User: The target is a BolA-like protein from Fungi incertae sedis.

Target sequence: MFAQLRQIARTSVPRASAQKLFYSTESMNAGEKLLFNKLKEQFTPSSLHVHDISGGCGSMYAIEIVSKNFEGLSLVKQHRLVTEFLAEDIKQMHGIQLKTSAK

Starting nanobody, numbered sequentially along the chain: QVQLQESGGGLVEAGGSLRLSCLGSGLVFSLNAMGWFRQAPGKEREFVASISWTGGRTNYADSVKGRFTISRDNAKNTVYLQMSSLKPEDTAVYYCAGIYLVGPFVWGQGTQVTVSS

Computed backbone of the complex, before any changes:
């Protein structure tokens, strides 16, 4: 395994949903995969990106998620759905950058 | 609103030490953590270290573990990065980051660190 290059996903493109990943399934670290899979199952998003922005420490993530579950909700309520679902995970983090939309 | 100002950068020989400071002003206690990132010419900004506001939890990039120490003086609203055993590959602009639990980071202006061989 040649993980030092991130294969495809570390090639300067960010994350994507399972259908639109910009890197191989082997390029996400364990924390990224865990969060990605949890969010995918819970929100069935049309687009999902999870990126560890703390150098692999799992202390900071950038998350982009597009889901019809957010339709009709204000931005604050959309964020709340995600942060409440991830409440236990967030306790071990220093921060997350969160983008949500319905489309 | 939070404003961050870095200081302490400069030129240092390989193997040397340098201490960076980041002074926060404004609503600093609204942050969940503070940290340091760095950017070398032609490279993306990368994580260096972070420290939680209250829990004392610290995190380090693998490339700096054992050489760098992040610390915080809450009375002075200041976060420090003690750098030792510096290497030429540590040459970069170092940015202080204010980290909300959820939200965009607040960035300082950056301070140049140059490590000569």
């Amino acid at each position: 395994m040649f993980a030092q290059l991130r294969q495809i996903a570390r090639t300067s493109v960010p994350r994507a949903s399972a259908q639109k990943l910009f890197y191989s399934t082997e390029s996400m670290n364990a924390g990224e995969k865990l969060l990605f899979n949890k969010l995918k199952e819970q929100f069935t998003p049309s687009s999902l990106h999870v990126h560890d922005i703390s150098g692999g420490c799992g202390s900071m993530y950038a998350i982009e998620i597009v889901s019809k579950n957010f339709e009709g909700l204000s931005l604050v309520k959309q964020h709340r759905l995600v942060t409440e679902f991830l409440a236990e995970d967030i306790k071990q983090m220093h921060g997350i950058q969160l983008k949500t939309s319905a489309k | 609103q939070v404003q961050l100002q870095e200081s302490g950068g400069g030129l240092v020989e390989a193997g040397g030490s340098l201490r960076l400071s980041c002074l926060g002003s404004g609503l600093v206690f609204s942050l969940n953590a503070m940290g340091w990132f760095r950017q070398a010419p032609g490279k993306e900004r990368e994580f260096v270290a972070s420290i939680s506001w209250t829990g004392g939890r610290t995190n380090y990039a693998d490339s700096v573990k054992g050489r760098f120490t992040i610390s915080r003086d809450n009375a002075k609203n200041t976060v420090y990065l003690q750098m030792s055993s510096l290497k030429p590959e540590d040459t970069a602009v170092y940015y202080c980051a204010g980290i909300y639990l959820v939200g965009p980071f607040v960035w300082g202006q950056g301070t140049q660190v140059t490590v000569s061989s």

Expert: All structures and outcomes here are computed predictions, plausible but not verified by measurement.

User: In the first trial, is predicted binding lower or higher after the binder mutation Thr54→Ser?

Expert: Neither; it is essentially the same. Serine keeps threonine's hydroxyl and drops a methyl group, and neither residue makes steady target contact from this CDR2 position. Elsewhere, the binder's Phe47 loses contact with the target's Gly55, at no evident cost. The starting sequence remains the working design.

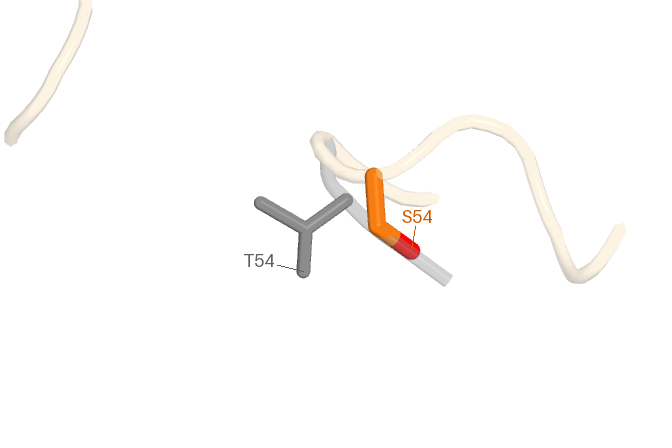
Thr54→Ser has no target residue near enough to draw; close-ups show old side chains in gray, new ones in orange and target residues in blue. Only one of the repeated predictions is pictured each time, with dashes for its possible hydrogen bonds; some don't hold up in repeat predictions, and the text doesn't count them.

User: Would you expect Ala33→Thr/Ile51→Leu/Gly103→Gln to help the binder engage the target?

Expert: No, it should hinder engagement badly, and the model cannot place the variant reliably. In the working design, Ala33 in CDR1 rests against the target's His94, Ile51 in CDR2 grazes it, and Gly103 in CDR3 forms a backbone hydrogen bond with the target's Ile96. Larger side chains at 33 or 103 could crowd these close approaches, but no single mutation can be blamed. None is kept.

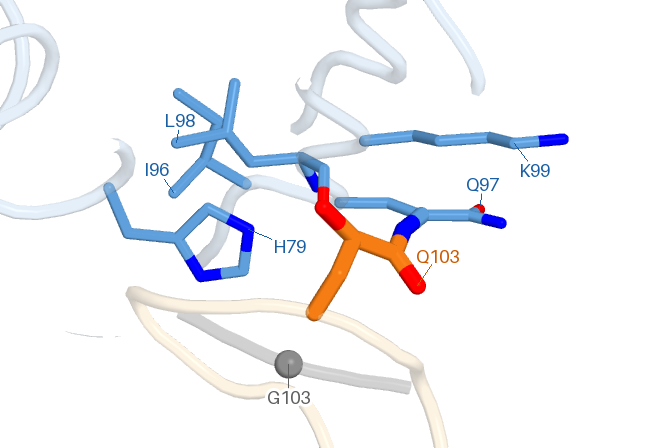
Gly103→Gln is shown with the target's His79, Ile96, Gln97, Leu98 and Lys99.

User: How does predicted binding shift, if at all, with Ser50→Asp?

Expert: It shifts upward. Ser50 in CDR2 hydrogen-bonds to the target's His94. Aspartate keeps that bond, adds one to the target's Ser59, and fits against Met60 and His94, although the binder's Asn59 loses contact with Ser59. A carboxylate offers two accepting oxygens, which probably suits the neighboring hydroxyl and imidazole of the target. Asp50 joins the working design.

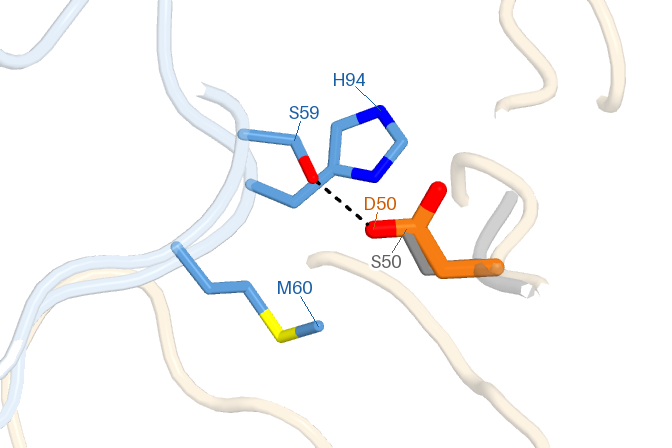
Ser50→Asp is shown with the target's Ser59, Met60 and His94.

User: Is computed binding lower or higher after Arg57→Thr/Val102→Leu/Gly103→Arg?

Expert: Much lower, with no dependable bound arrangement. Arg57 in CDR2 normally hydrogen-bonds to the backbone of the target's Gln92 and leans on His94. In CDR3, Val102 nestles against the target's Thr83 and Ile96, beside Gly103's backbone bond. Threonine may lack arginine's reach, and the extra bulk may push CDR3 away, but these effects cannot be separated. The working design stands.

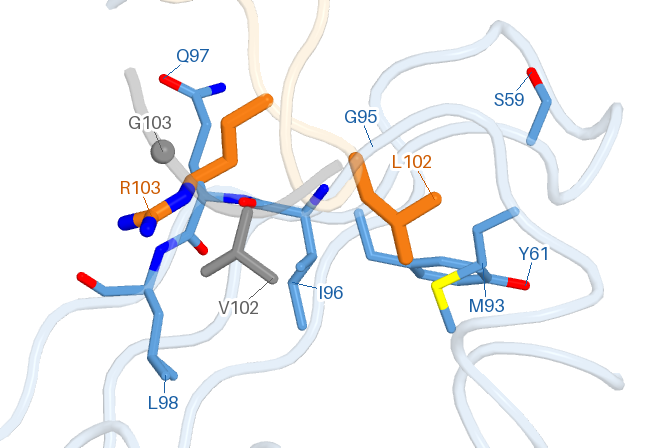
Val102→Leu/Gly103→Arg is laid onto the earlier design's pose, with the target's Ser59, Tyr61, Met93 and Gly95 through Leu98.

User: Should Phe105→Ile help the binder engage the target?

Expert: Yes, it is predicted to help. Phe105 in CDR3 touches the target's Ile53, Met60 and Gln97, whereas isoleucine retains only Gln97. The binder's Asp50 also loses contact with Met60. These losses don't explain the gain; perhaps a smaller hydrophobic side chain lets the loop settle more comfortably against the target's strand. Ile105 is carried forward.

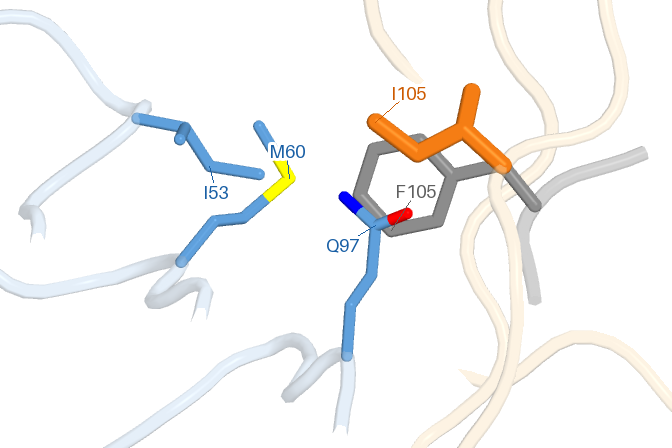
Phe105→Ile is shown with the target's Ile53, Met60 and Gln97.

User: With Asp50 and Ile105 in place, does Thr54→Ser shift predicted binding?

Expert: It doesn't shift appreciably. Again, neither side chain has a lasting contact with the target, so the methyl group seems to matter little. The working design keeps Thr54.

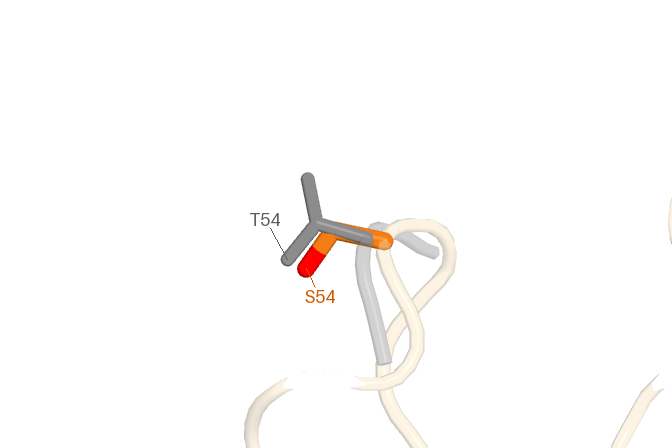
Thr54→Ser is shown with no target residue close enough to appear.

User: Is modelled binding lower or higher after Trp53→Arg?

Expert: Far lower. Neither tryptophan nor arginine at this CDR2 position touches the target consistently, so the contacts offer no explanation. Exchanging a large aromatic ring for a flexible, charged chain might affect the binder's own loops in this sequence context, but that is conjecture. The mutation is set aside.

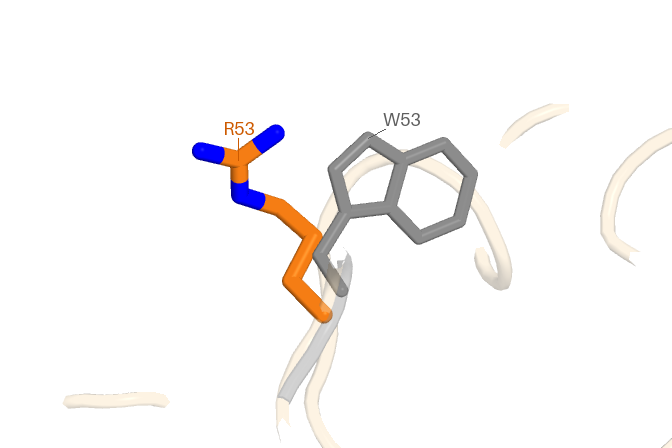
Trp53→Arg is shown with no target residue within drawing range.

User: Would you expect Ile105→His to improve engagement?

Expert: No, it should hinder it severely, and the predicted placement becomes uncertain. Ile105 lies against the target's Gln97, at a spot where phenylalanine also reaches Ile53 and Met60. Since phenylalanine can be accommodated, histidine's size seems a less likely problem than its polarity in these partly nonpolar surroundings. Ile105 stays.

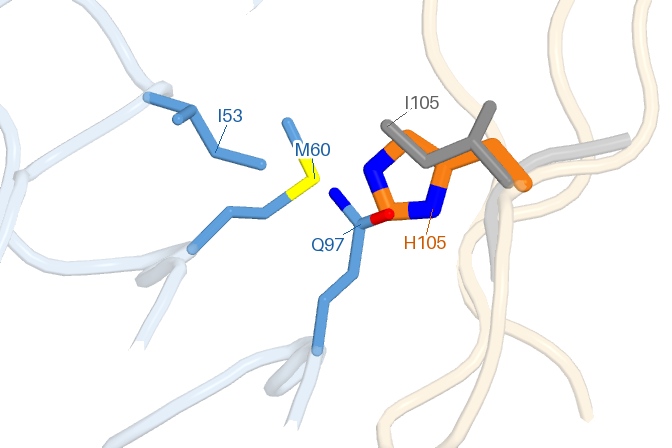
Ile105→His is overlaid on the earlier design's pose, with the target's Ile53, Met60 and Gln97.

User: Can you tell me how predicted binding shifts with Ile99→Thr?

Expert: It shifts sharply downward. Ile99 in CDR3 presses against the target's Met60 and His94. Threonine still touches Met60, but trades the close fit against His94 for a hydrogen bond to that residue's backbone. The new bond apparently cannot repay the loss of nonpolar surface, so the working design retains Ile99.

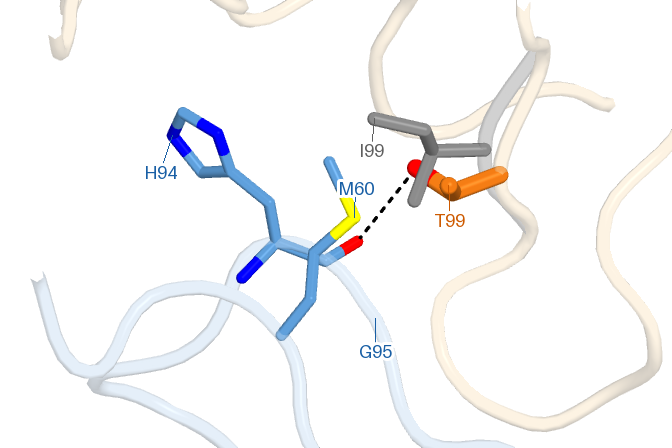
Ile99→Thr is shown with the target's Met60, His94 and Gly95.

User: Is predicted binding lower or higher after Trp53→Arg/Thr54→Ser/Tyr100→Arg?

Expert: Much lower. Binder positions 53 and 54 have no steady target contact before or after, and either residue at 100 in CDR3 only brushes the target's His94, Gly95 and Ile96. Elsewhere, the binder's Asn32 loses its hydrogen bond to the His94 backbone, and its Ser52 loses contact with that residue. This suggests an indirect loosening around His94. The set is dropped.

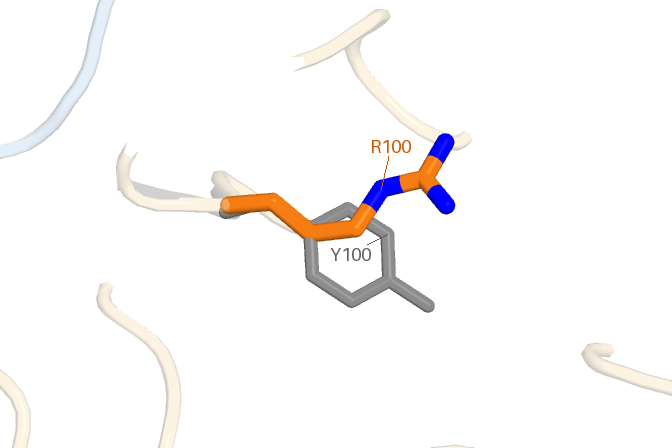
Tyr100→Arg is shown with no target residue near enough to include.

User: Would you expect Val28→Ile/Thr54→Ser/Tyr100→Arg to help?

Expert: No, it should hinder engagement considerably. Position 28 in CDR1, like 54, makes no stable target contact with either side chain, and Arg100 skims the same target residues as tyrosine. The binder's Arg57 no longer leans on the target's His94, but that hardly accounts for so large a decline. The working design is unchanged.

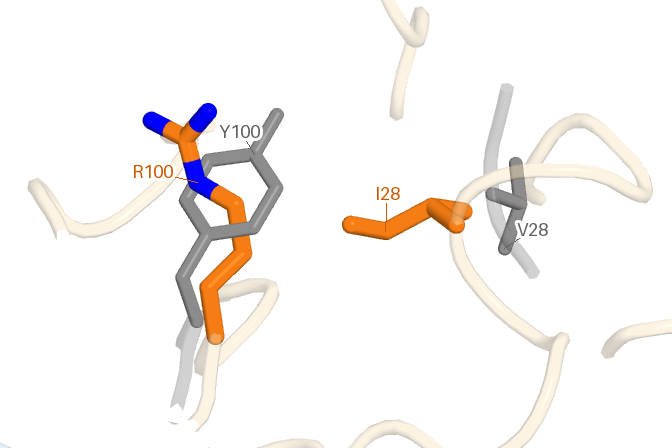
Val28→Ile/Tyr100→Arg is shown without target residues, as none lies close enough.

User: How does computed binding shift, if at all, with Phe29→Ser/Trp53→Arg/Tyr100→Arg?

Expert: It shifts upward. Position 29 in CDR1 and position 53 lack steady target contacts with old or new residues, and position 100 remains peripheral. The visible gain is that the binder's Asp50 again touches the target's Met60, which explains little by itself.

Both arginines appear in earlier variants that fare poorly, so their effects seem to depend on the surrounding sequence. Removing Phe29's ring might let the loops rearrange, but Ser29 is not tested alone and cannot take the credit. All three enter the working design.

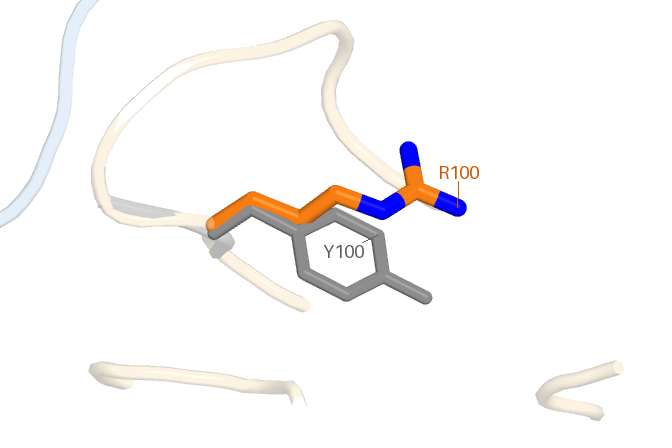
Tyr100→Arg is shown with no target residue in drawing distance.

User: Is predicted binding lower or higher after the reversal Asp50→Ser?

Expert: Far lower. Serine preserves the hydrogen bond to the target's His94, but gives up the one to Ser59 and the snug fit against Met60 and His94. The binder's Ile105 gains contact with Met60, evidently without compensating. Aspartate is thus favored in two backgrounds, probably because it bridges the target's Ser59 and His94. Asp50 remains.

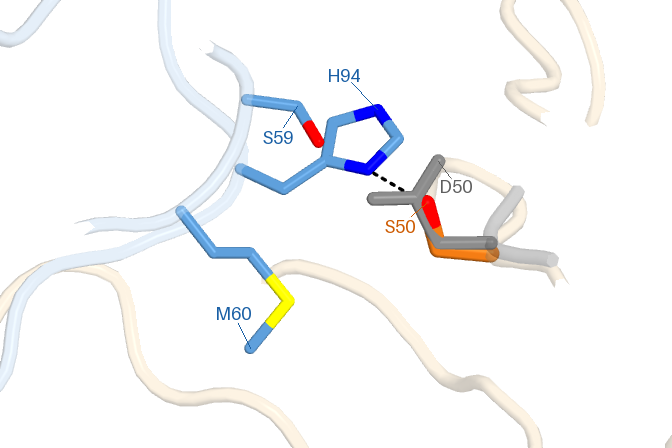
Asp50→Ser is shown beside the target's Ser59, Met60 and His94.

User: Should Asn59→Ser/Ile99→Pro/Leu101→Glu help the binder engage?

Expert: No, it is expected to hinder engagement, although the contacts persist. The binder's position 59 in CDR2 still meets the target's Cys57, and Pro99 still meets Met60 and His94. Glu101 in CDR3, like leucine, touches the target's Ile90 and forms a backbone hydrogen bond with Ile96. A charge beside nonpolar Ile90, or proline's constraint on the loop, could be costly, but the trial doesn't distinguish them. None is adopted.

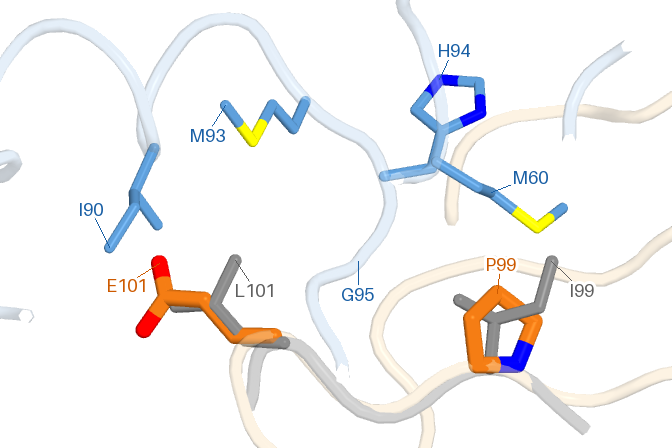
Ile99→Pro/Leu101→Glu is shown with the target's Met60, Ile90, Met93, His94 and Gly95.

User: What shift in predicted binding, if any, comes with Asn32→Leu/Val102→Ala/Gly103→Ala?

Expert: A steep downward one, with no trustworthy model of the complex. Leucine lacks the amide with which Asn32 in CDR1 can hydrogen-bond to the target's His94 backbone. Ala102 offers less surface than valine to the target's Thr83 and Ile96, and Ala103 adds a methyl group beside the backbone bond to Ile96. Any of these could contribute, and all are discarded.

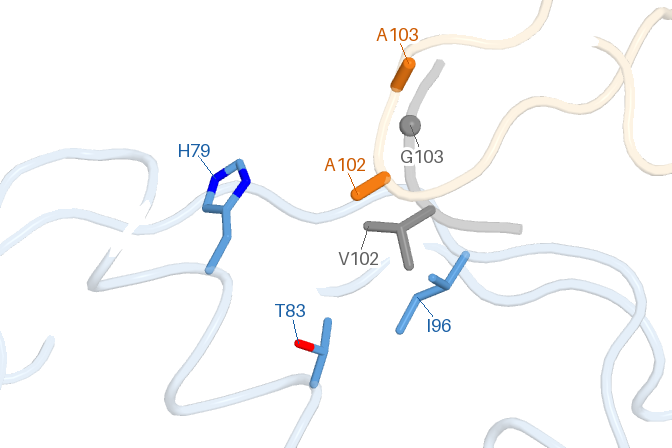
Val102→Ala/Gly103→Ala is shown with the target's His79, Thr83 and Ile96.

User: Is modelled binding lower or higher after Ser52→Met/Leu101→Gln/Ile105→Asp?

Expert: Much lower, and the binder's position is again unresolved. In the working design, Ser52 in CDR2 lightly touches the target's His94, Leu101 rests on Ile90 and pairs with the Ile96 backbone, and Ile105 lies against Gln97, also bonding to it through its own backbone. Making both CDR3 residues polar plausibly weakens these contacts, though methionine's bulk may matter too. The working design stands.

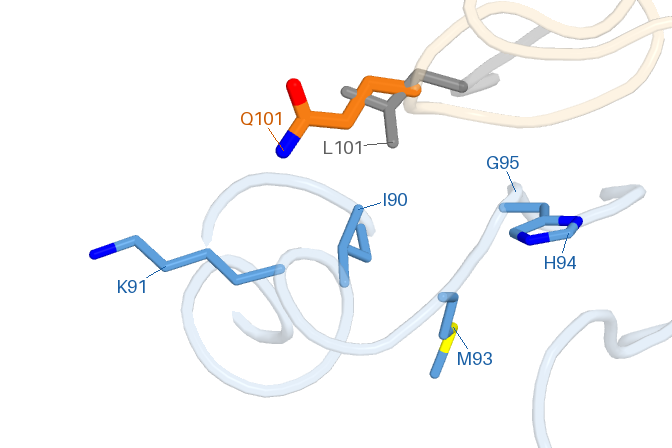
Leu101→Gln is shown with the target's Ile90, Lys91, Met93, His94 and Gly95.

User: Would you expect Ile51→Asp to help engagement?

Expert: No, predicted engagement seems unaffected. Both residues only graze the target's His94. The binder's Arg57 exchanges its hydrogen bond to the target's Gln92 backbone for one from its own backbone to His94, perhaps an even trade. This says little about how well the nanobody would fold with a charge here, and Ile51 is retained.

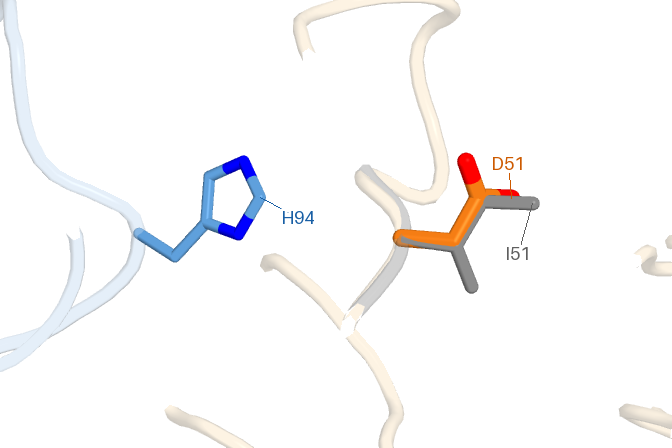
Ile51→Asp is shown with the target's His94.

User: How does predicted binding shift with Ala33→Tyr?

Expert: It shifts strongly downward. Tyrosine keeps alanine's contact with the target's His94 and adds a hydrogen bond to it. However, the binder's Asp50 loses its bond to the target's Ser59 and its close fit against Met60 and His94. The large ring probably crowds out a more valuable arrangement. Ala33 stays.

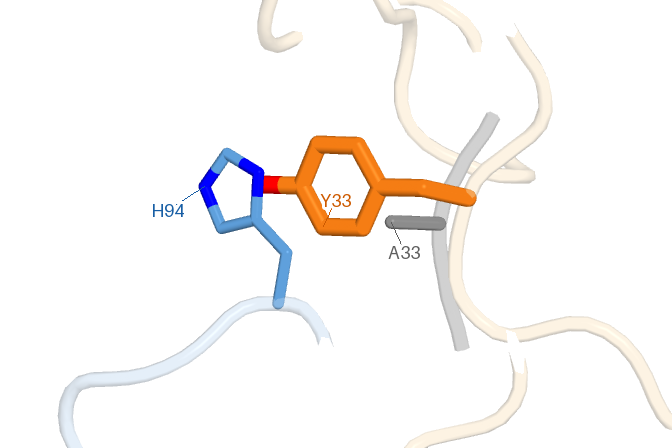
Ala33→Tyr is shown next to the target's His94.

User: Which design is best overall?

Expert: The working design carrying Phe29→Ser/Ser50→Asp/Trp53→Arg/Tyr100→Arg/Phe105→Ile. It is predicted to bind far better than the start, with a confidently modelled interface.

Its sequence is: QVQLQESGGGLVEAGGSLRLSCLGSGLVSSLNAMGWFRQAPGKEREFVADISRTGGRTNYADSVKGRFTISRDNAKNTVYLQMSSLKPEDTAVYYCAGIRLVGPIVWGQGTQVTVSS

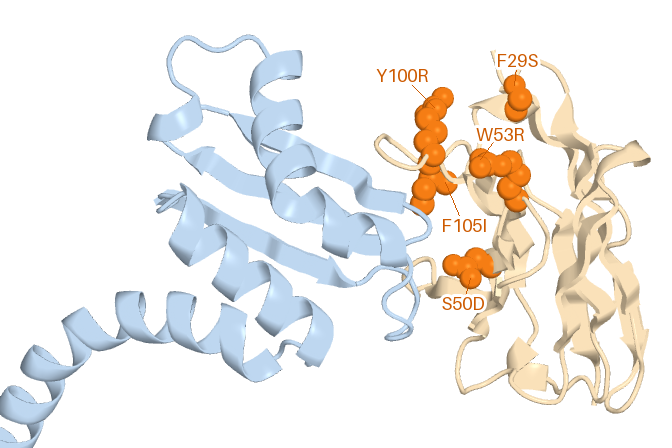
The final complex has the target in pale blue, the binder in pale orange, and side chains that differ from the start as orange spheres.

User: What does this target want from a binder?

Expert: The predictions favor a close fit around the target's His94 and Met60. The best-supported choices are aspartate at binder position 50, bonding to the target's Ser59 and His94, small alanine at 33, and nonpolar isoleucine at 99. In the model, the binder's Asn32 and Arg57 add hydrogen bonds to the target's backbone, its framework Phe37 and Phe47 cover Met60, and its Asn59 meets Cys57.

They also favor CDR3 lying along the target's strand. The binder's Leu101 and Gly103 pair with the Ile96 backbone, while Leu101 and Val102 give nonpolar contact to the helical Ile90 and Thr83. These three are changed only in combinations, so their individual requirements are less certain. At 105, beside the target's Gln97, isoleucine is preferred to phenylalanine and strongly to histidine.

The predictions argue against bulk at 33, polar replacements at 99 or 105, and probably any side chain at 103. An added hydrogen bond is a poor bargain when it disrupts the surrounding fit. Even positions with little target contact need care: Ser29, Arg53 and Arg100 are favored as a set, while Arg53 introduced alone is strongly disfavored.